# Side-chain replacements in an antibody Fv against a DUF504 protein

The target is a DUF504 domain-containing protein from Candidatus Thermoplasmatota.

Target sequence: MVFPREVLNELRWHPTRSLDKAEITYEHRGAPGDVQVISGSEIVELGRSFFGTEESKIPYHRIRKIRLLGEKGETDKIWEFSP

Starting Fv, numbered sequentially along each chain: VH: EVQLVESGGSVVQPGRALRLSCAASGITFSISNMYWVRQAPGKGLEWLGYIWGRTGRAYYADSVKGRFTISRDNSKNTLYLQMNSLRIEDTAVYYCAKEPDGDRLSPPNDDVWGQGTTVTVSS VL: QSVLTQPRSVSGSPGQSVTISCTGTSSDVGDIDFVSWYQQHPGKAPKFMIYDDNKRASGVPDRFSGSKSGNTASLIISGLQAEDEADYYCSSLDSNDEYVFGGGTQLTVL

Predicted starting complex, target first:
């Protein structure tokens, strides 16, 4: 089982994949369904324990799913992570 | 070779302010994520705050939030800790540290720490 | 207050193995995740040893290993050597997603 940080780093630096083509679902209390979904294009910072958007610092352990989109918007790959 | 050097530690009275500096070399400072940790005499490590490299946005432990400010000056490759309203319990050795970048072209995957600078708050 | 509990001290003889535990101790911690371990010799800055529960930092000998089960992380040091005598700290995130250190463990090599 790979960690969420490893997936995000792989997508960021992969020769043919892109973080911009990913959807990241993370645990967010108070949101509908207690999750938030963002595009990988919103990620500005990758740290050891957190990633950062312009507004938030989110620990990798909150990530529940990373979905990589294909060119037509179809699902190319999904990684799922247990709480 | 990556190196961090803290300075600015001194003996000050309660209620005063002090600014610590952390001079960095051997890194791409403008993208480096950094943090401050302190250690009171004979005590353990206490995390103080974290600052993103790219955005410069900082985050703080509750114990220092509102009193301490982390900032950076990329033109001088220097990280700062501004400490206001100092208290006797702020007496400690203060360390700066750089966490590894997520970039595969970066240095080895370990933190780099300075040797610390000592702050003594006493009346 | 530390929400990560470590034993105050452990000891072992050269060549033996020791384990240092790190346990999340309250609702303030939740589950411990992405545990790191630091070694600190007297008068020195801490040295980063283990990250992501079980991965060794650069240059760390393979006799140092980390594990996690439930809300307890462990640092295992096999083949103890005199230079391993130091303080060891675990680190994780608290329930507010801020870094926290354990209280530290003094390892004595007898």
């Amino acid at each position: 089982m790979v960690f969420p940080r490893e997936v995000l780093n792989e997508l960021r630096w992969h020769p043919t994949r892109s973080l911009d083509k990913a959807e990241i679902t993370y645990e967010h209390r108070g949101a509908p369904g207690d999750v938030q979904v963002i595009s990988g294009s919103e990620i500005v910072e990758l740290g050891r324990s957190f990633f950062g958007t312009e507004e938030s610092k989110i620990p990798y352990h909150r990530i529940r799913k990373i979905r990589l989109l294909g060119e037509k918007g179809e699902t190319d790959k999904i990684w799922e992570f247990s709480p | 070779e990556v190196q961090l050097v803290e300075s600015g530690g001194s003996v000050v009275q309660p209620g005063r302010a002090l600014r610590l500096s952390c001079a960095a070399s051997g890194i791409t400072f403008s993208i480096s994520n950094m943090y401050w940790v302190r250690q009171a005499p004979g005590k353990g490590l206490e995390w103080l705050g974290y600052i993103w490299g790219r955005t410069g946005r900082a985050y703080y432990a509750d114990s220092v939030k509102g009193r301490f400010t982390i900032s950076r000056d990329n033109s001088k490759n220097t990280l700062y800790l501004q400490m206001n309203s100092l208290r006797i319990e702020d007496t400690a050795v203060y360390y700066c540290a750089k966490e590894p970048d997520g970039d595969r072209l970066s240095p080895p995957n370990d933190d780099v720490w300075g040797q610390g600078t000592t702050v003594t708050v006493s009346s | 207050q530390s929400v990560l509990t470590q034993p105050r001290s452990v000891s072992g003889s050269p060549g033996q193995s020791v384990t240092i535990s790190c346990t999340g101790t309250s609702s303030d911690v939740g589950d411990i995740d992405f545990v790191s371990w630091y070694q600190q010799h007297p008068g020195k800055a801490p040295k980063f040893m283990i990250y992501d529960d079980n991965k060794r930092a650069s240059g760390v000998p393979d006799r140092f290993s980390g594990s996690k089960s439930g809300n307890t992380a462990s640092l295992i040091i096999s083949g103890l050597q005199a230079e391993d005598e130091a303080d060891y700290y675990c680190s994780s995130l608290d329930s507010n997603d801020e870094y926290v250190f354990g209280g530290g463990t003094q390892l004595t090599v007898l």

All structures here are models, and every effect on binding is a computed estimate that no experiment has checked.

## Light-chain K55R/L93I

Light-chain K55 rests on target F3 and pairs with E6 near the like-charged R5, while light-chain L93 contacts target S49, F50 and P59. The mutant is level by the score, so the start remains the working design. The arginine keeps F3 and E6, and the isoleucine trades S49 for H61, so these conservative replacements seem to do much the same job.

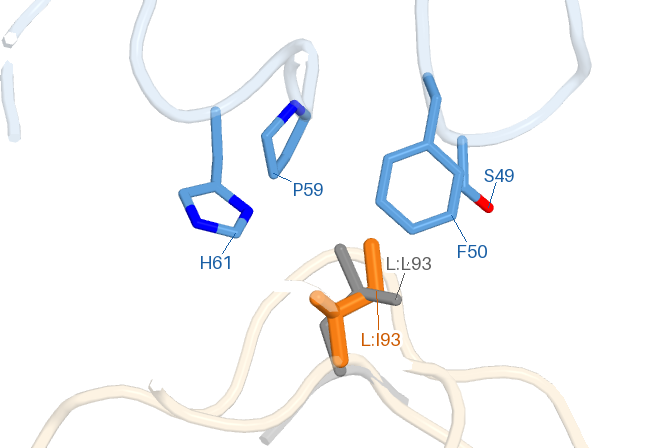
Light-chain L93I, old side chain gray and new orange, with target S49, F50, P59 and H61 in blue. Each close-up shows one of several predicted models, with close polar atoms joined by dashes; the discussion ignores those that don't recur across predictions.

## Heavy-chain W52F/T55S, light-chain Y51E

Heavy-chain W52 lies against target E45, G47, F50, F51, G52 and K57, and heavy-chain T55 hydrogen-bonds to target E45. Light-chain Y51, a framework residue, only grazes target R5 and R48.

This mutant is a better predicted binder and becomes the working design. The smaller ring retains E45, F50, G52 and K57, the serine preserves the hydrogen bonds, and the glutamate forms salt bridges with R5 and R48. An acid between arginines is an attractive explanation, though no replacement is tested alone.

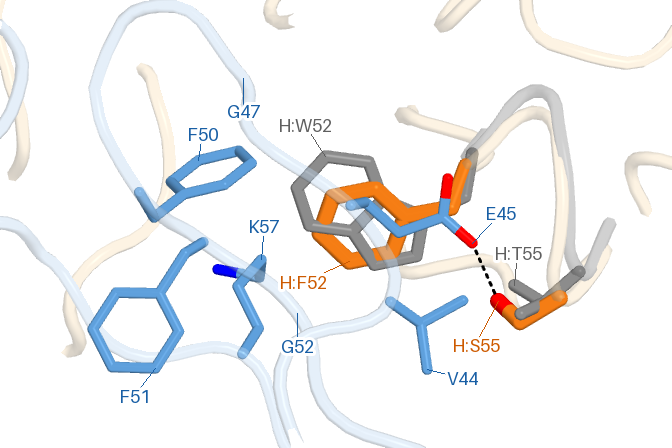
Heavy-chain W52F/T55S with target E45, G47, F50, F51, G52 and K57.

## Heavy-chain Y50A/F52L/R57N

Heavy-chain Y50 and F52 both press on target F50, while heavy-chain R57 touches target E55 and hydrogen-bonds to the E54 backbone. By the score, the mutant is far inferior. The asparagine keeps that bond, but the alanine has no stable contact and the leucine loses target G52 and K57. Stripping both rings from around target F50 is the likely cost.

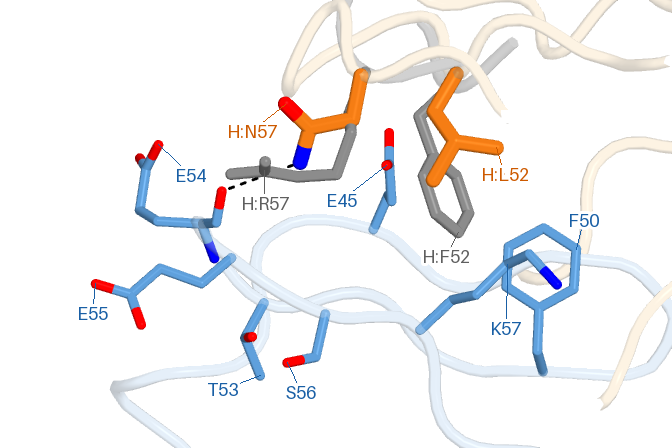
Heavy-chain F52L/R57N with target E45, F50, E54, E55 and K57.

## Heavy-chain F52Y, light-chain I32V

Heavy-chain F52 covers target E45, F50, G52 and K57, whereas light-chain I32 has no lasting contact. The result is a much poorer predicted binder. The model cannot place it reliably, so there are no new contacts to interpret. The added hydroxyl may fit badly, but an indirect effect of the valine is also possible.

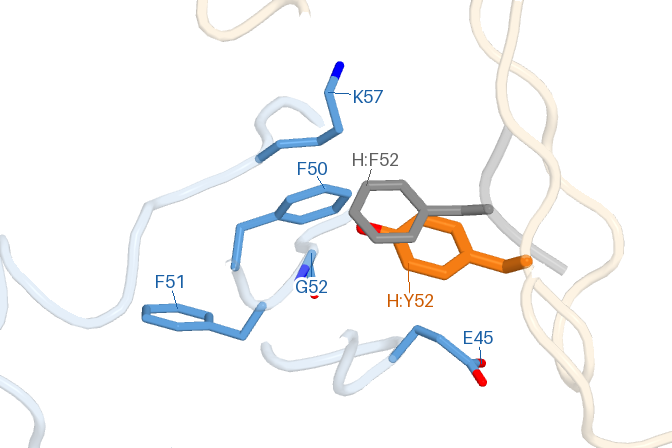
Heavy-chain F52Y with target E45, F50, F51, G52 and K57.

## Heavy-chain Y59P, light-chain F34Y

Heavy-chain Y59 leans on target K57, and light-chain F34 on target F3. The pair proves far inferior by the score. Both contacts survive and the new tyrosine adds target Y60, although heavy-chain R57 loses its bond to target E54. The contacts explain little here. Proline, which restricts the backbone and lacks an amide hydrogen, may strain CDR-H2.

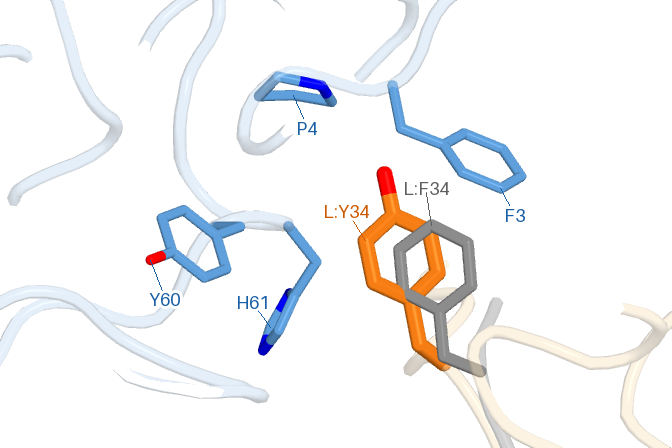
Light-chain F34Y with target F3, P4, Y60 and H61.

## Heavy-chain F52Y/R104S, light-chain Y99F

Heavy-chain F52 sits on the patch around target G52, heavy-chain R104 skims target N9 and W13, and light-chain Y99 contacts target F50 and hydrogen-bonds to S49. This is a far poorer predicted binder.

The pose shifts, the light-chain bond to S49 disappears, and heavy-chain R54 and S55 lose their bonds to target E45. Both mutants with heavy-chain F52Y fare badly, which casts suspicion on its hydroxyl without isolating it.

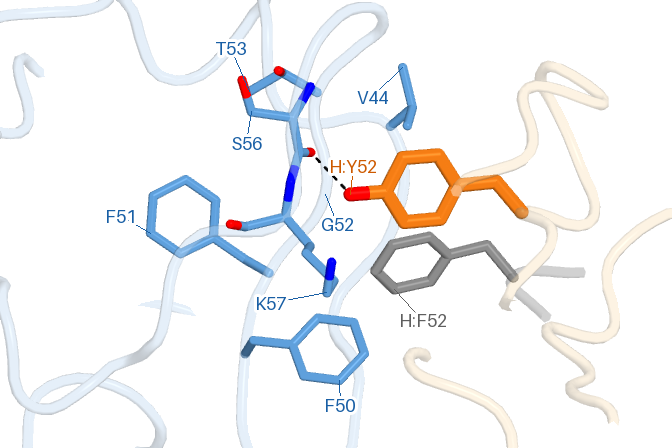
Heavy-chain F52Y with target F50, F51, G52 and K57.

## Heavy-chain R57K/G102I

Heavy-chain R57 contacts target E54 and E55, and G102 in CDR-H3 offers only a backbone hydrogen bond to target N9. The mutant is superior by the score and takes over as the working design.

The lysine hardly reaches the target. The isoleucine keeps the N9 bond and settles against R5, L46, G47 and R48, while neighboring heavy-chain D103 gains a hydrogen bond to target W13. Filling the space beside a glycine with a hydrophobic side chain probably supplies the gain.

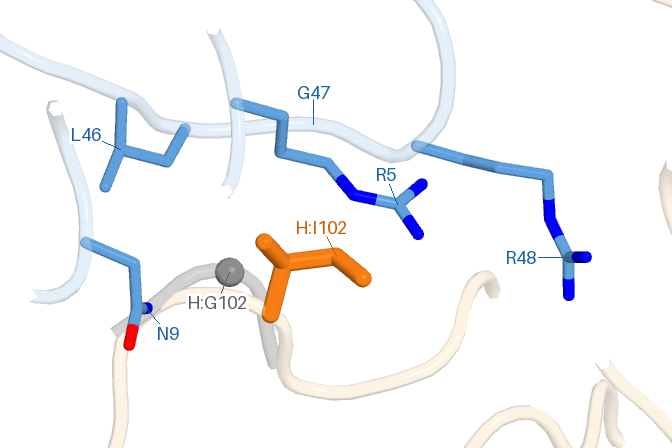
Heavy-chain G102I with target R5, N9, L46, G47 and R48.

## Heavy-chain N33G/Y50D, light-chain S36V

Heavy-chain N33 hydrogen-bonds to the target L46 backbone, heavy-chain Y50 contacts target F50, and light-chain S36 brushes target R48. Together the replacements give a poorer predicted binder. The aspartate gains a salt bridge to target K57, but the L46 bond goes and neither heavy-chain 50 nor 52 now touches target F50. The new charge pair apparently cannot repay those losses.

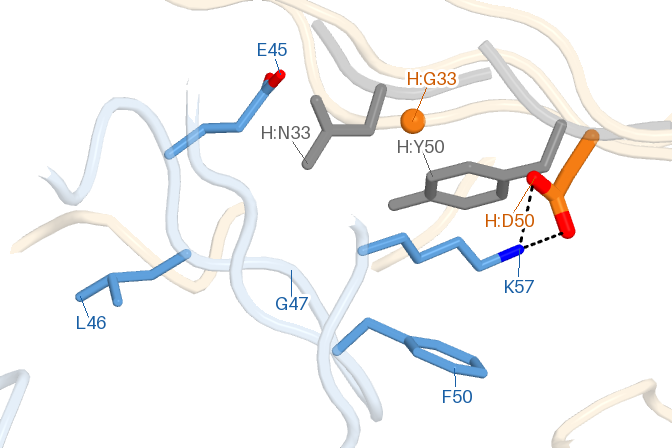
Heavy-chain Y50D/N33G with target E45, L46, G47, F50 and K57.

## Heavy-chain F52G/D103P/R104E

Heavy-chain F52 covers the target F50 patch, D103 pairs with target R12 and hydrogen-bonds to W13, and the R104 backbone bonds to target N9. The score marks this mutant as inferior. The glycine and proline make only glancing contact and the glutamate none that persists. Separate parts of the interface are weakened, so either could be responsible.

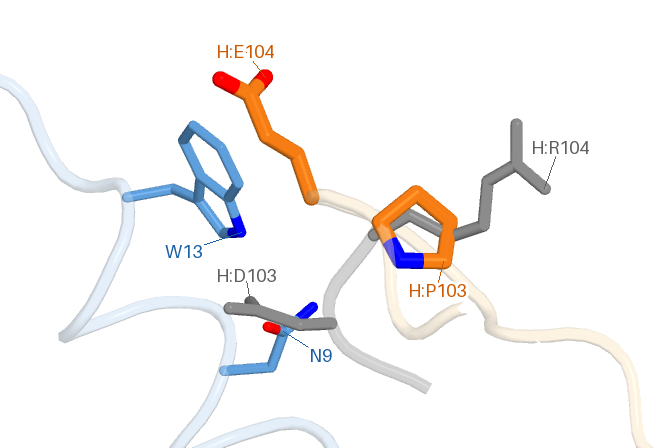
Heavy-chain D103P/R104E with target N9 and W13, the old binder overlaid on the new pose.

## Heavy-chain D103F/L105M, light-chain E51Y

Heavy-chain D103 engages target R12, W13 and L46, heavy-chain L105 touches target W13, and light-chain E51 bridges target R5 and R48. The mutant is a poorer predicted binder. The phenylalanine lies against W13, while the methionine and tyrosine find no stable partner. Removing both acids from an arginine-rich surface likely outweighs the aromatic contact.

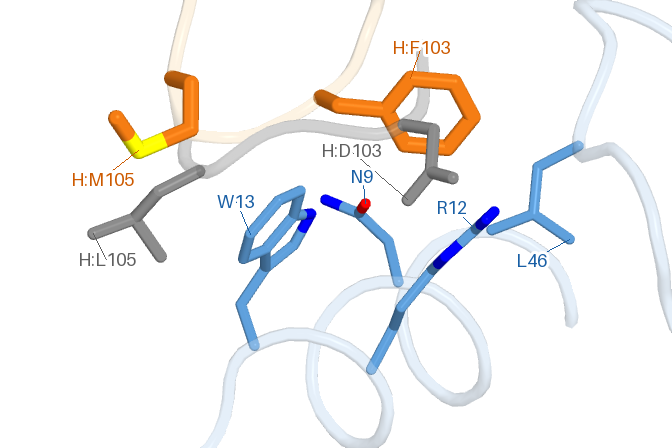
Heavy-chain D103F/L105M with target N9, R12, W13 and L46.

## Heavy-chain A58T, light-chain K55R

Heavy-chain A58 has no regular target contact, and light-chain K55 sits near the like-charged target R5. Predicted binding is essentially unchanged, and neither replacement is kept. The threonine stays out of contact, and the arginine touches target F3 but leaves the charge mismatch in place.

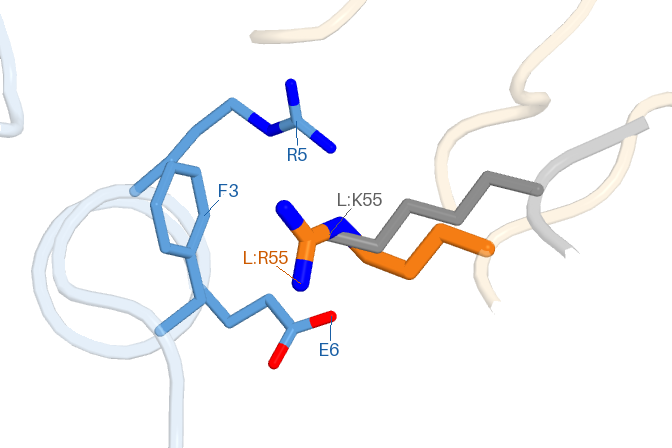
Light-chain K55R with target F3, R5 and E6.

## Heavy-chain R104L, light-chain S36F

Heavy-chain R104 bonds to target N9 through its backbone, and light-chain S36 scarcely meets target R48. The score is about even, so the working design stays. Leucine keeps the backbone bond, which needs no particular side chain. The phenylalanine rests on R48, but light-chain E51 loses its salt bridge there, perhaps canceling any benefit.

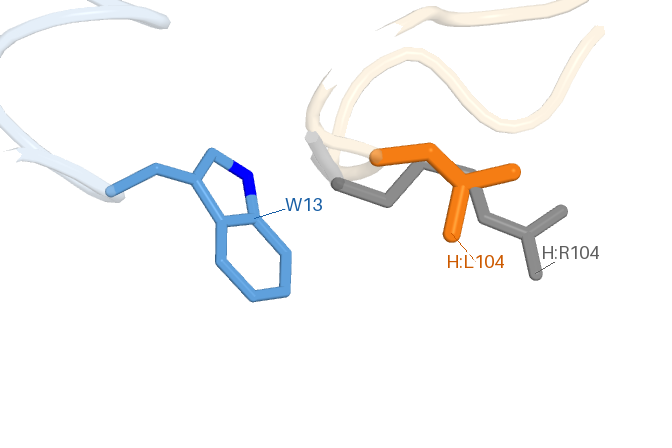
Heavy-chain R104L with target W13.

## Heavy-chain K57N, light-chain E98T/Y99L

Heavy-chain K57 grazes target E54 and E55, light-chain E98 pairs with target K57, and light-chain Y99 contacts target S49 and F50. This mutant is a comparable predicted binder and is set aside. The asparagine bonds to the E54 backbone and the leucine retains F50. The lost K57 salt bridge and S49 hydrogen bond appear dispensable, or are offset.

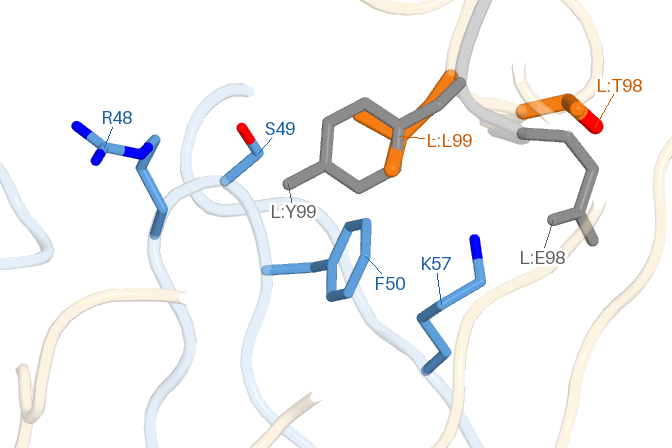
Light-chain Y99L/E98T with target R48, S49, F50 and K57.

## Heavy-chain I102L, light-chain D33S/F34S

Heavy-chain I102 fills the space by target R5 and L46, light-chain D33 hydrogen-bonds to target H61, and light-chain F34 touches target S49. The mutant is roughly equal by the score and is not carried forward.

The serines largely let go of the target. Leucine holds R5 and L46, and its backbone bonds to target R12 and W13 as heavy-chain D103 loses its bonds to them. That substitution of contacts may explain the tolerance.

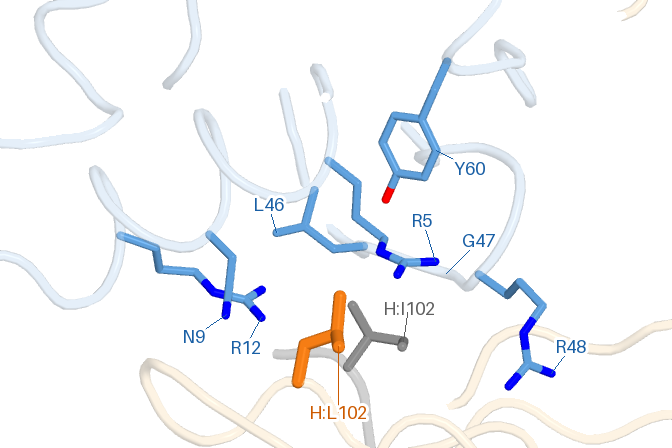
Heavy-chain I102L with target R5, N9, R12, L46, G47 and R48.

## Heavy-chain P100E, light-chain D97N/Y99S

Heavy-chain P100 rests on target R48. Light-chain D97 contacts target K57 and P59 and pairs with R62, while light-chain Y99 meets target S49 and F50. The mutant is a better predicted binder and becomes the working design.

The pose shifts. The asparagine hydrogen-bonds to target R62 and the K57 backbone, the serine also bonds to K57, and the glutamate hardly touches R48. Small polar side chains may let CDR-L3 seat better, though the credit cannot be divided.

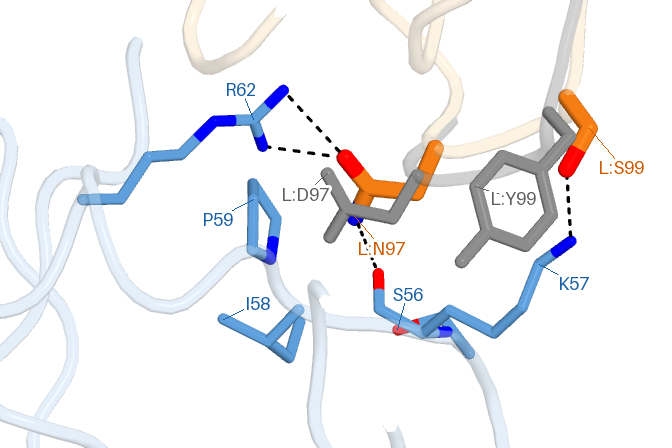
Light-chain D97N/Y99S with target K57, P59 and R62, the old binder overlaid on the new pose.

## Heavy-chain Y50N, light-chain D28E

Heavy-chain Y50 presses on target F50, and light-chain D28 makes no consistent contact. By the score, this pair is inferior. The glutamate remains out of contact, and the asparagine exchanges F50 for a hydrogen bond to target K57. As with aspartate here, a polar link seems a poor substitute for the ring.

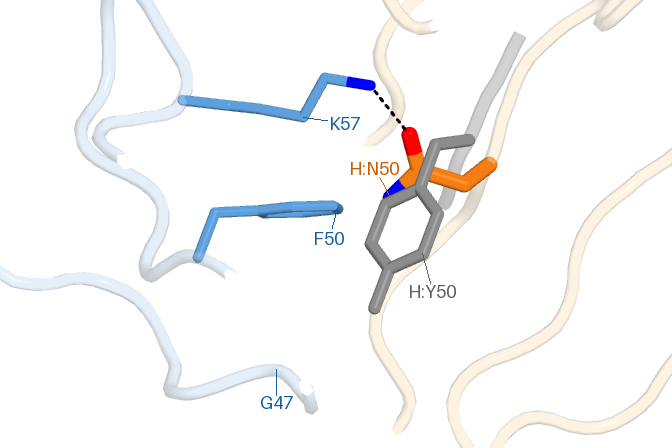
Heavy-chain Y50N with target G47, F50 and K57.

## Heavy-chain E99D, light-chain F34Q

Heavy-chain E99 hydrogen-bonds to the target R48 backbone, and light-chain F34 now spans target S49, P59 and H61. A much poorer predicted binder results.

The shorter acid forms a salt bridge with R48 instead, the glutamine only bonds to H61, and heavy-chain D103 loses its bonds to target R12 and W13. Shortening the acid may displace CDR-H3. The ring could also matter in this pose, although serine was tolerated there earlier.

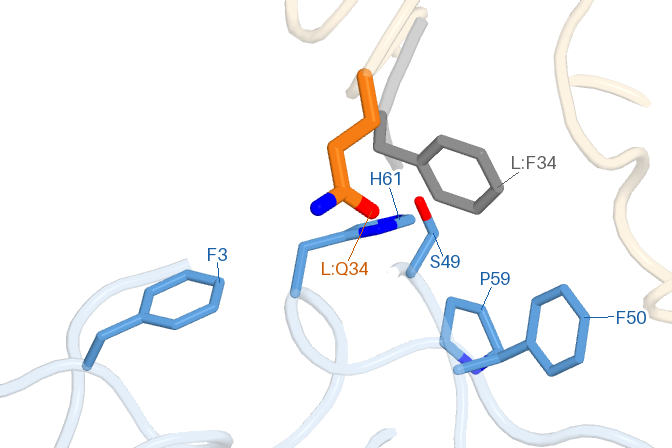
Light-chain F34Q with target S49, F50, P59 and H61.

## Heavy-chain D103Y, light-chain N97D

Heavy-chain D103 bonds to target N9, R12 and W13, and light-chain N97 to target K57 and R62. The mutant is inferior by the score. The tyrosine merely lies against W13, while the restored aspartate pairs with R62 but loses K57. Each residue gives up a network of polar contacts, which probably accounts for the decline.

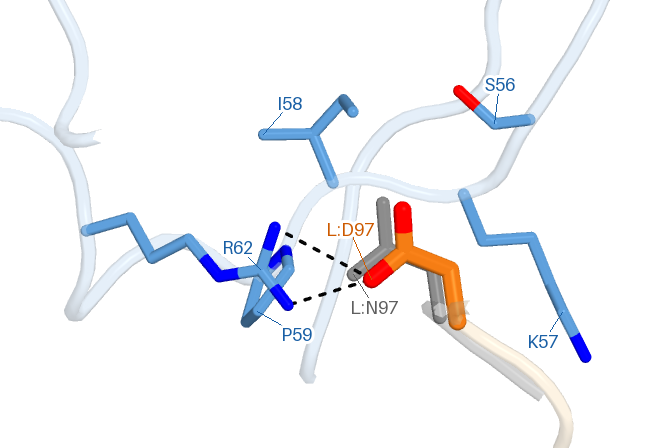
Light-chain N97D with target S56, K57, P59 and R62.

## What the predictions favor

The best design carries heavy-chain W52F/T55S/R57K/P100E/G102I and light-chain Y51E/D97N/Y99S. It is a far better predicted binder than the start, with a confidently modeled interface.

Final sequence: VH: EVQLVESGGSVVQPGRALRLSCAASGITFSISNMYWVRQAPGKGLEWLGYIFGRSGKAYYADSVKGRFTISRDNSKNTLYLQMNSLRIEDTAVYYCAKEEDIDRLSPPNDDVWGQGTTVTVSS VL: QSVLTQPRSVSGSPGQSVTISCTGTSSDVGDIDFVSWYQQHPGKAPKFMIEDDNKRASGVPDRFSGSKSGNTASLIISGLQAEDEADYYCSSLDSNNESVFGGGTQLTVL

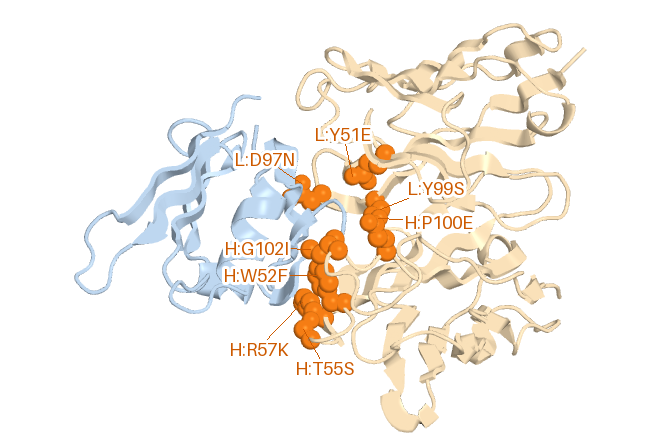
The final complex, target pale blue and binder pale orange, with side chains that differ from the start as orange spheres.

The predictions favor aromatic cover for target F50 from heavy-chain Y50 and F52, with heavy-chain 53 to 55 hydrogen-bonding to target E45. Target R5 and L46 suit an aliphatic side chain, isoleucine or leucine, at heavy-chain 102.

The target's arginines favor well-placed acids: heavy-chain D103 at R12, and heavy-chain D111 and light-chain E51 at R48, whose backbone is held by heavy-chain E99. Around target K57 and R62, neutral hydrogen-bonding residues at light-chain 97 and 99 do well.

Because replacements came in groups, the warnings are inferences. The models argue against tyrosine, leucine or glycine at heavy-chain 52, removing the ring at 50, proline at 59, shortening the acid at 99, and proline or aromatics at 103. Tyrosine and glutamine at light-chain 34 also deserve caution.